User: The target is the universal stress protein UspA from Halobacteria.

Target sequence: MRYLAATDGDQTNEVLLEYLEPRLRPADTVHVVQSFEGQGEAAVVEEDSDKYVRGREALDGLAERLGESADVRTHQLARGNEPHEDVLQFAHEHDVDEIVLGIRQRPGTKRALFGSTAEAVLQGADRPVVALPLPDS

Starting minibinder: GARAEYERLRREVPDLAAEYAELLASDEDPPTGKVIIKIADGNFILVPADDAPGAPRPPGSEEMTYREFRLDEIARARAARIARLAELEAELAQ

Predicted structure:
């Protein structure tokens, strides 16, 4: 099975690990895709080098843990697209079977169920999406 | 800070309760094009409706309407805020 695991940081990485570790088999492939969006309104796609470095370190740590169970590949996507567009395009290009992502409850509006990226992925996906509720913090 | 978070959550809890009651009284269940399956530990699988017959349904899973999914999310959001308020009360009492 081919997975796309979308992540935006350590909280998501923890739930991804909890979900994927018991499910992965040696023949499986996991594409871990980092999304940088999810900062406040002023935190547009501009990122300093520290954020990229810390993101890469977190990805490498997750890939090391999952790599004990399956073939794991990591990707930092920074093409100027919105993160949901990158996730959906990547899922198509790599013919993934399942998208796995974290969902934040009420992430800044009373009526939203998810963050804007997660909601857009769920709306646009043509394949199963596993949604993992993140803890509030 | 902790005081500001406490005050925010205190306002959000009754707002979520009102939202839950409003949705529960409504019969709206708009089509989404997705089938929603709640699985163990509160995780969800969302599948395009055309692919739903082949979707995984682990033991103990339950299919949900979009309305039921929204009700579940509001209830979980409210419960989490109530739990967080209890923690903040202990912190602010120090």
């Amino acid at each position: 099975m081919r997975y796309l695991a979308a992540t935006d940081g350590d909280q998501t990485n923890e739930v991804l690990l909890e979900y994927l570790e018991p499910r992965l088999r040696p023949a499986d492939t996991v594409h871990v895709v980092q999304s940088f969006e999810g900062q406040g309104e002023a935190a547009v796609v501009e990122e300093d080098s520290d954020k990229y470095v810390r993101g890469r370190e977190a990805l490498d740590g997750l890939a090391e843990r999952l790599g004990e169970s399956a073939d794991v590949r990591t990707h930092q996507l920074a093409r100027g697209n919105e993160p949901h567009e990158d996730v959906l395009q990547f899922a198509h290009e790599h013919d993934v079977d399942e998208i796995v992502l974290g969902i934040r409850q009420r992430p800044g509006t009373k009526r939203a169920l998810f963050g804007s990226t997660a909601e857009a992925v769920l709306q646009g996906a043509d394949r199963p999406v596993v949604a993992l509720p993140l803890p509030d913090s | 800070g902790a005081r500001a978070e406490y005050e925010r959550l205190r306002r959000e809890v009754p707002d979520l309760a009102a939202e839950y009651a409003e949705l529960l009284a409504s019969d709206e269940d708009p089509p989404t094009g997705k089938v929603i399956i709640k699985i163990a530990d509160g995780n969800f699988i969302l599948v395009p409706a055309d692919d739903a017959p082949g979707a995984p349904r682990p033991p103990g899973s339950e299919e949900m309407t979009y309305r039921e999914f929204r009700l579940d999310e509001i209830a979980r959001a409210r419960a989490a805020r109530i739990a967080r308020l209890a923690e903040l009360e202990a912190e602010l009492a120090q």

All structures and binding outcomes here are computed predictions, not measurements.

The first trial makes L16E, F44I and I45F in the binder. On strand 2, F44 pairs its backbone with target A131 and rests against P133, while I45 grazes target V129 and V130. L16, in helix 1, has no stable target contact. Is the set worth keeping?

Advisor: No, predicted binding declines sharply. The binder cannot be placed reliably on the target. Reshaping neighboring strand residues may disturb the pairing, or the new charge may unsettle the fold, but the effects cannot be separated.

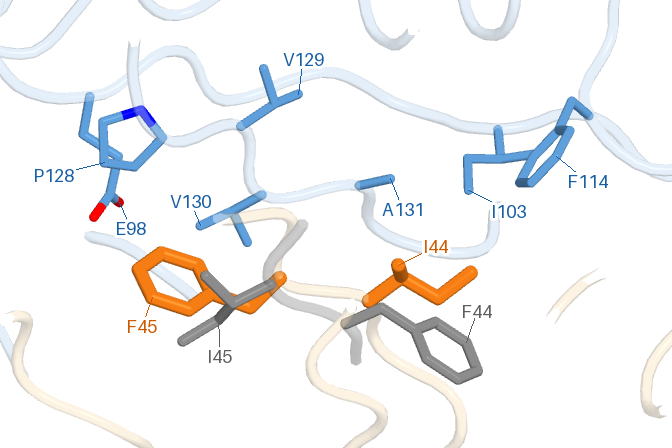
F44I and I45F near target V129, V130 and A131, with old side chains gray, new ones orange and target residues blue. Only one of the repeated predictions is pictured each time, with dashes for its possible hydrogen bonds; the text goes by what most predictions agree on, which may be fewer bonds.

User: Next come F44L and I45S at the same strand positions, plus I74Q in helix 3, where the isoleucine has no lasting target contact. Would this variant bind less well than the start?

Advisor: Yes, it is predicted to bind far less well, and no convincing complex emerges. Serine and glutamine both replace hydrophobic side chains, which could weaken the packing that supports the strand.

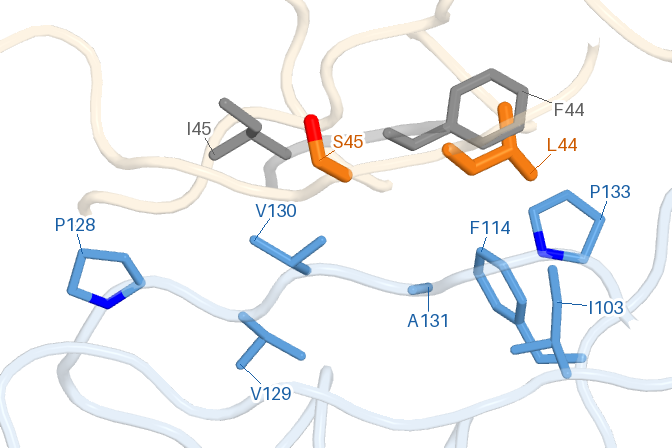
F44L and I45S near target V129, V130, A131 and P133.

User: Binder L46, also on strand 2, touches target L122 and shares backbone hydrogen bonding with V129. What is the expected effect of L46F?

Advisor: It is expected to enhance binding greatly, making this the best design so far. F46 keeps those contacts and also reaches target A131, while binder K34 settles against target Q123. The larger ring probably fills this hydrophobic patch more completely.

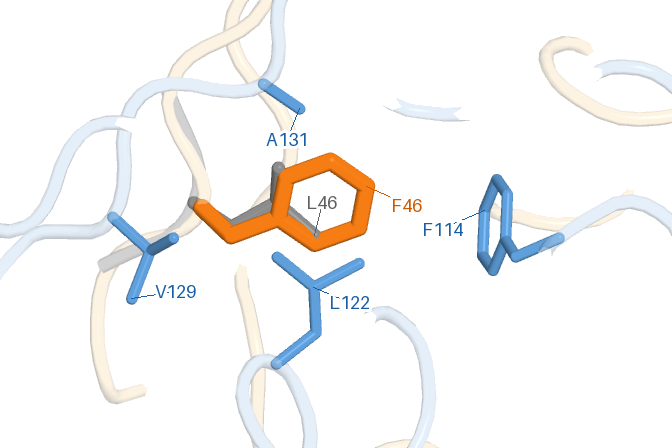
L46F among target F114, L122, V129 and A131.

User: If F46R replaces that ring against target L122 and A131, is it worth adopting?

Advisor: No, modelled binding falls steeply, with no dependable bound arrangement. Arginine likely pays a heavy price for bringing a charge into a nonpolar site. F46 stays.

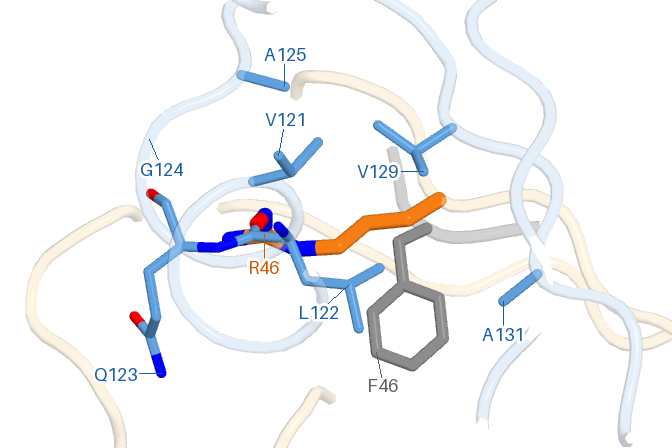
F46R near target L122, V129 and A131.

User: Binder A80, in helix 3, lies against target D136. Would A80K bind less well than the best design so far?

Advisor: No, it is predicted to bind about as well, and A80 remains. Lysine touches D136 without forming a salt bridge, so a nearby opposite charge seems insufficient.

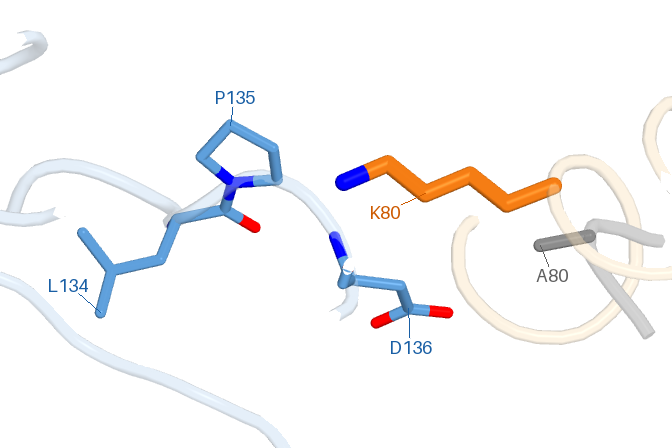
A80K beside target L134, P135 and D136.

User: On binder strand 2, N43 touches target L132, and P48 meets target D126 and R127. In helix 3, R70 leans on target L113. What should N43F, P48F and R70A do together?

Advisor: They are expected to diminish binding severely and are dropped. With no trustworthy placement, contacts cannot explain the loss. The bulky rings might crowd the strand, while alanine gives up arginine's reach.

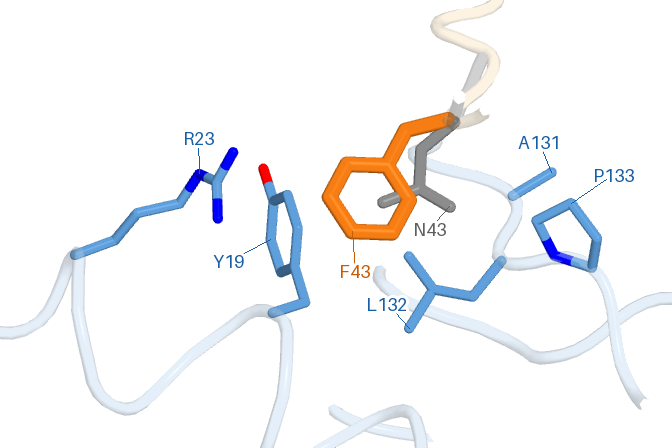
N43F near target Y19, R23 and L132.

User: Binder E73, in helix 3, sits against target L113. Would E73M be worth keeping?

Advisor: Yes, predicted binding improves greatly, and it joins L46F in the best design so far. M73 contacts target I103, R104 and P133. Binder F69 also reaches I103, and binder E19 gains hydrogen bonds to target Q105 and the G108 backbone. A flexible, nonpolar side chain probably suits the I103 and P133 surface better than a carboxylate, which is costly to strip of water.

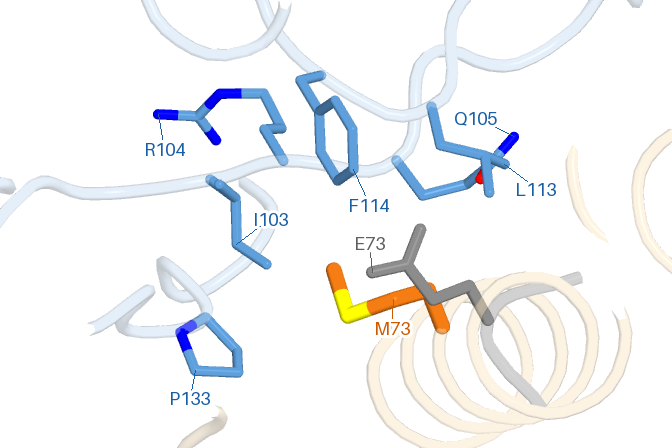
E73M among target I103, R104, L113 and P133.

User: Binder D51, in helix 2, only brushes target D126. Would D51M weaken binding?

Advisor: No, computed binding is about the same, so it is set aside. Methionine rests on target P128, but that contact apparently adds little alone, and binder I74 loses touch with target L113.

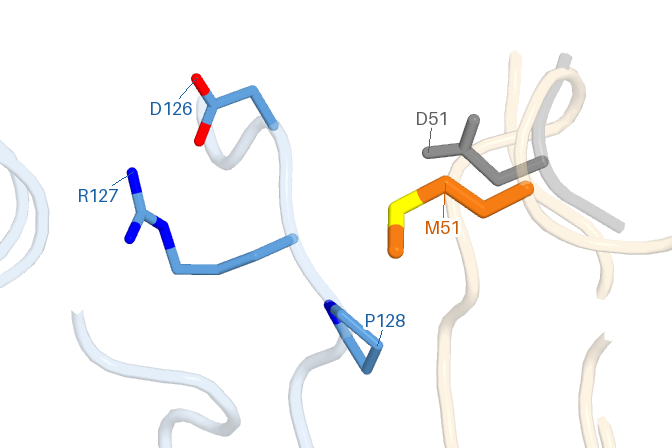
D51M beside target D126, R127 and P128.

User: Binder D15, in helix 1, has no consistent target partner. What is the forecast for D15I?

Advisor: Essentially no effect on binding is expected, and the best design so far stands. Isoleucine reaches target P107, but binder E19 loses its hydrogen bond to target Q105, and binder I74 leaves target L113. Gains and losses may cancel.

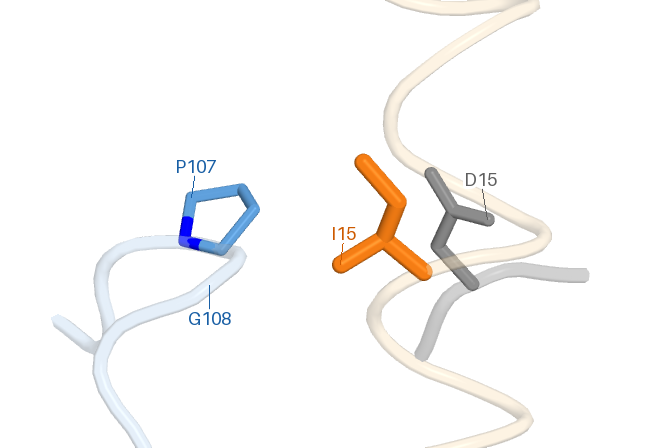
D15I near target P107 and G108.

User: In the same helix, E19 touches target P107 and hydrogen-bonds to Q105 and the G108 backbone. Is E19H worth adopting?

Advisor: Not especially; predicted binding barely changes, so E19 stays. Histidine only skims target Q105, T109 and K110, and binder F69 parts from target L113. The glutamate's hydrogen bonds may be worth little because water competes for them.

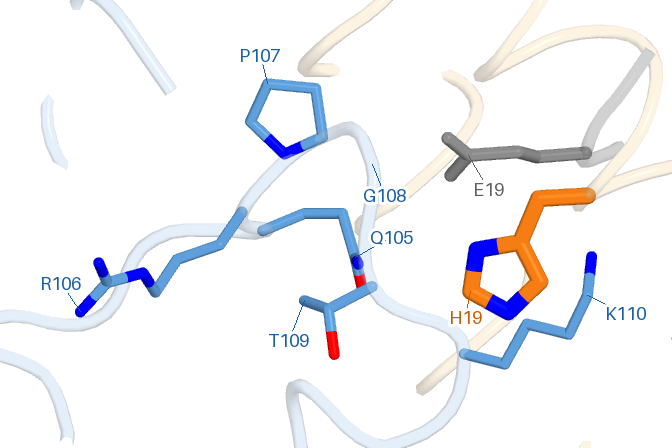
E19H along the target loop from Q105 to K110.

User: Now consider F44W, F46L and R57P. Binder F44 meets target A131 and P133, F46 covers target L122 and A131, and loop residue R57 has no regular target contact. Would this variant bind less well?

Advisor: Yes, the prediction is weaker binding, so none is kept. Backbone pairing survives and W44 lies against target I103, A131 and P133, but L46 no longer reaches A131, and binder M73 loses target R104 and P133. Binder R8 gains a salt bridge to target D136, while binder E12 brings a like charge near that aspartate. Undoing L46F probably hurts, and tryptophan may displace M73.

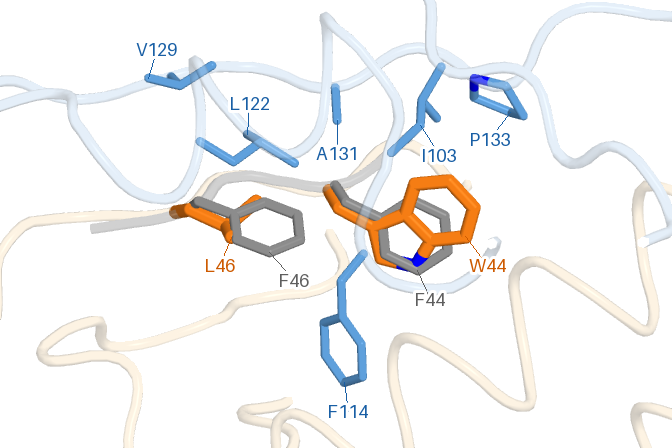
F44W and F46L among target I103, L122, A131 and P133.

User: Binder N43 rests against target L132. What is expected from N43D?

Advisor: Binding is expected to stay about level, and N43 is retained. The similarly shaped aspartate still touches L132, suggesting that this position tolerates a negative charge.

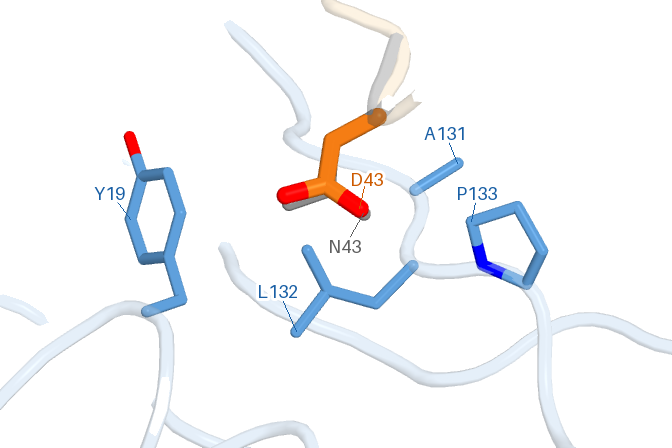
N43D near target Y19 and L132.

User: On binder strand 1, K34 hydrogen-bonds to the target backbone at L122 and A125 and touches Q123. In helix 3, F69 contacts target I103, L113 and F114, and R70 contacts L113. Are K34R, F69M and R70K worth taking together?

Advisor: No, modelled binding declines. R34 adds a hydrogen bond to the Q123 backbone, K70 keeps L113, and binder Y66 hydrogen-bonds to target E119. However, M69 retains only F114, and binder M73 loses target R104. Lost hydrophobic packing may outweigh the polar gains, though no substitution is isolated.

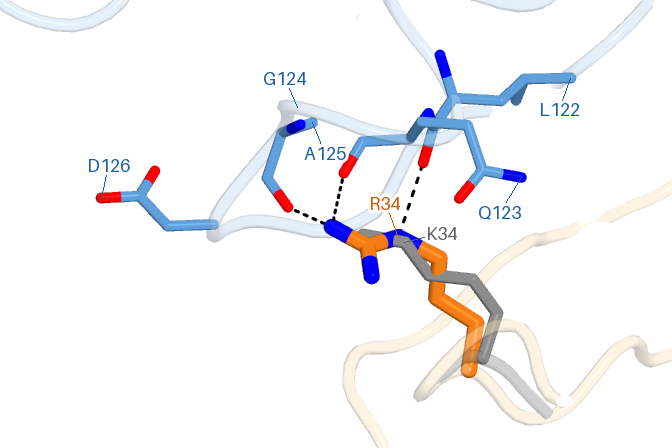
K34R beside target L122, Q123 and A125.

User: Binder I45 grazes target P128, V129 and V130. In helix 3, I74 touches target Q105 and L113, and R81 forms a salt bridge with target D136. Would I45L, I74H and R81W bind less well than the best design so far?

Advisor: Yes, predicted binding is weaker, so they are left out. L45 still makes only glancing contact. H74 hydrogen-bonds to Q105 as binder E19 loses that bond, and W81 lies against target P107 and D136. Losing the salt bridge is one plausible cause.

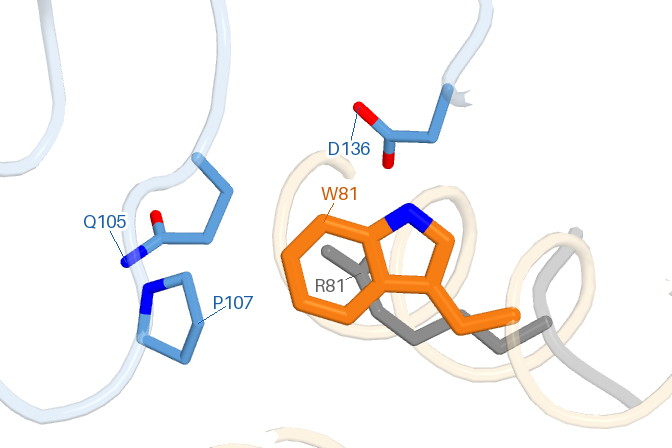
R81W near target Q105, P107 and D136.

User: Binder D15 lacks a steady partner, I45 skims target P128 through V130, and D51 brushes target D126. What is the expected effect of combining D15I, I45V and D51M?

Advisor: They are expected to enhance binding, and all enter the best design so far. I15 meets target P107, V45 settles on V130, and M51 meets P128, although binder E19 loses its bond to target Q105 and binder F69 leaves target L113. D15I and D51M each change little alone, which points to I45V or a combined effect. Valine keeps the branching that favors strands, and its smaller size may allow a closer fit.

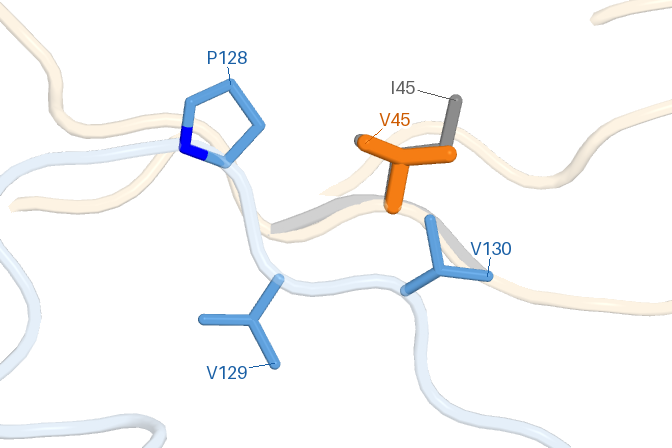
I45V beside target P128, V129 and V130.

User: Binder I74 now rests on target Q105. Would I74S be worth keeping?

Advisor: Not especially; computed binding hardly moves, so I74 stays. Serine scarcely reaches Q105, suggesting that this contact contributes little.

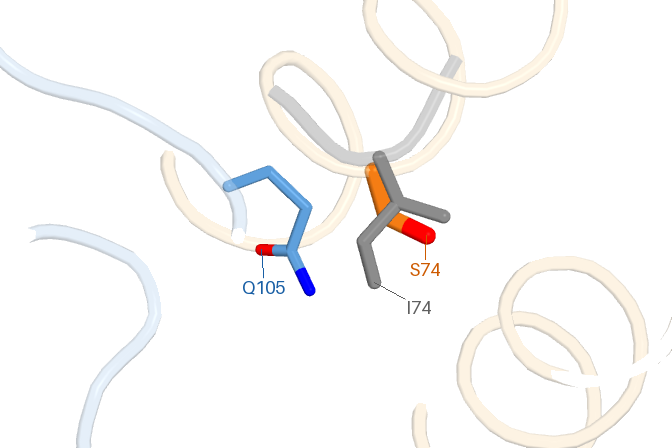
I74S beside target Q105.

User: Which design is best overall?

Advisor: The one carrying D15I, I45V, L46F, D51M and E73M. It is predicted to bind far better than the start, with a confidently modelled interface.

Final sequence: GARAEYERLRREVPILAAEYAELLASDEDPPTGKVIIKIADGNFVFVPADMAPGAPRPPGSEEMTYREFRLDMIARARAARIARLAELEAELAQ

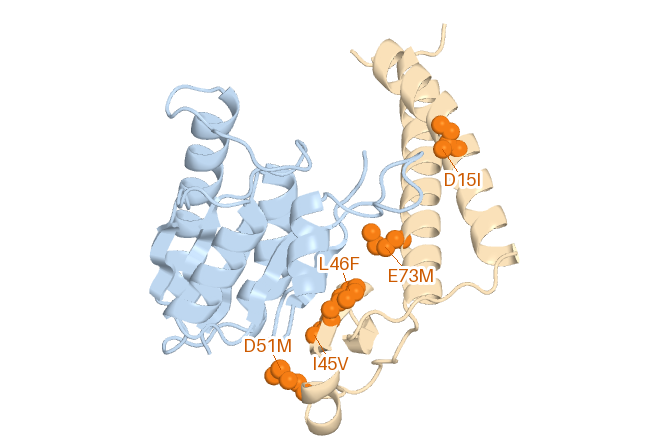
The final complex, with the target pale blue, the binder pale orange and side chains that differ from the start as orange spheres.

User: What does this target want from a binder?

Advisor: The predictions favor a strand whose backbone pairs with target V129 and A131, surrounded by well-fitted nonpolar side chains. The clearest preferences are phenylalanine at binder position 46, against target L122 and A131, and methionine at 73, against target I103, R104 and P133. Binder V45, I15 and M51 are favored as a group, meeting target V130, P107 and P128, respectively.

Keeping binder F44, P48, F69 and the salt-bridging R81 looks prudent, though that evidence comes only from combined substitutions. Binder positions 19, 43, 74 and 80 tolerate the single substitutions tried. The predictions argue against arginine or the smaller leucine at 46, glutamate at 73 and, less certainly, reshaping several residues of the pairing strand at once.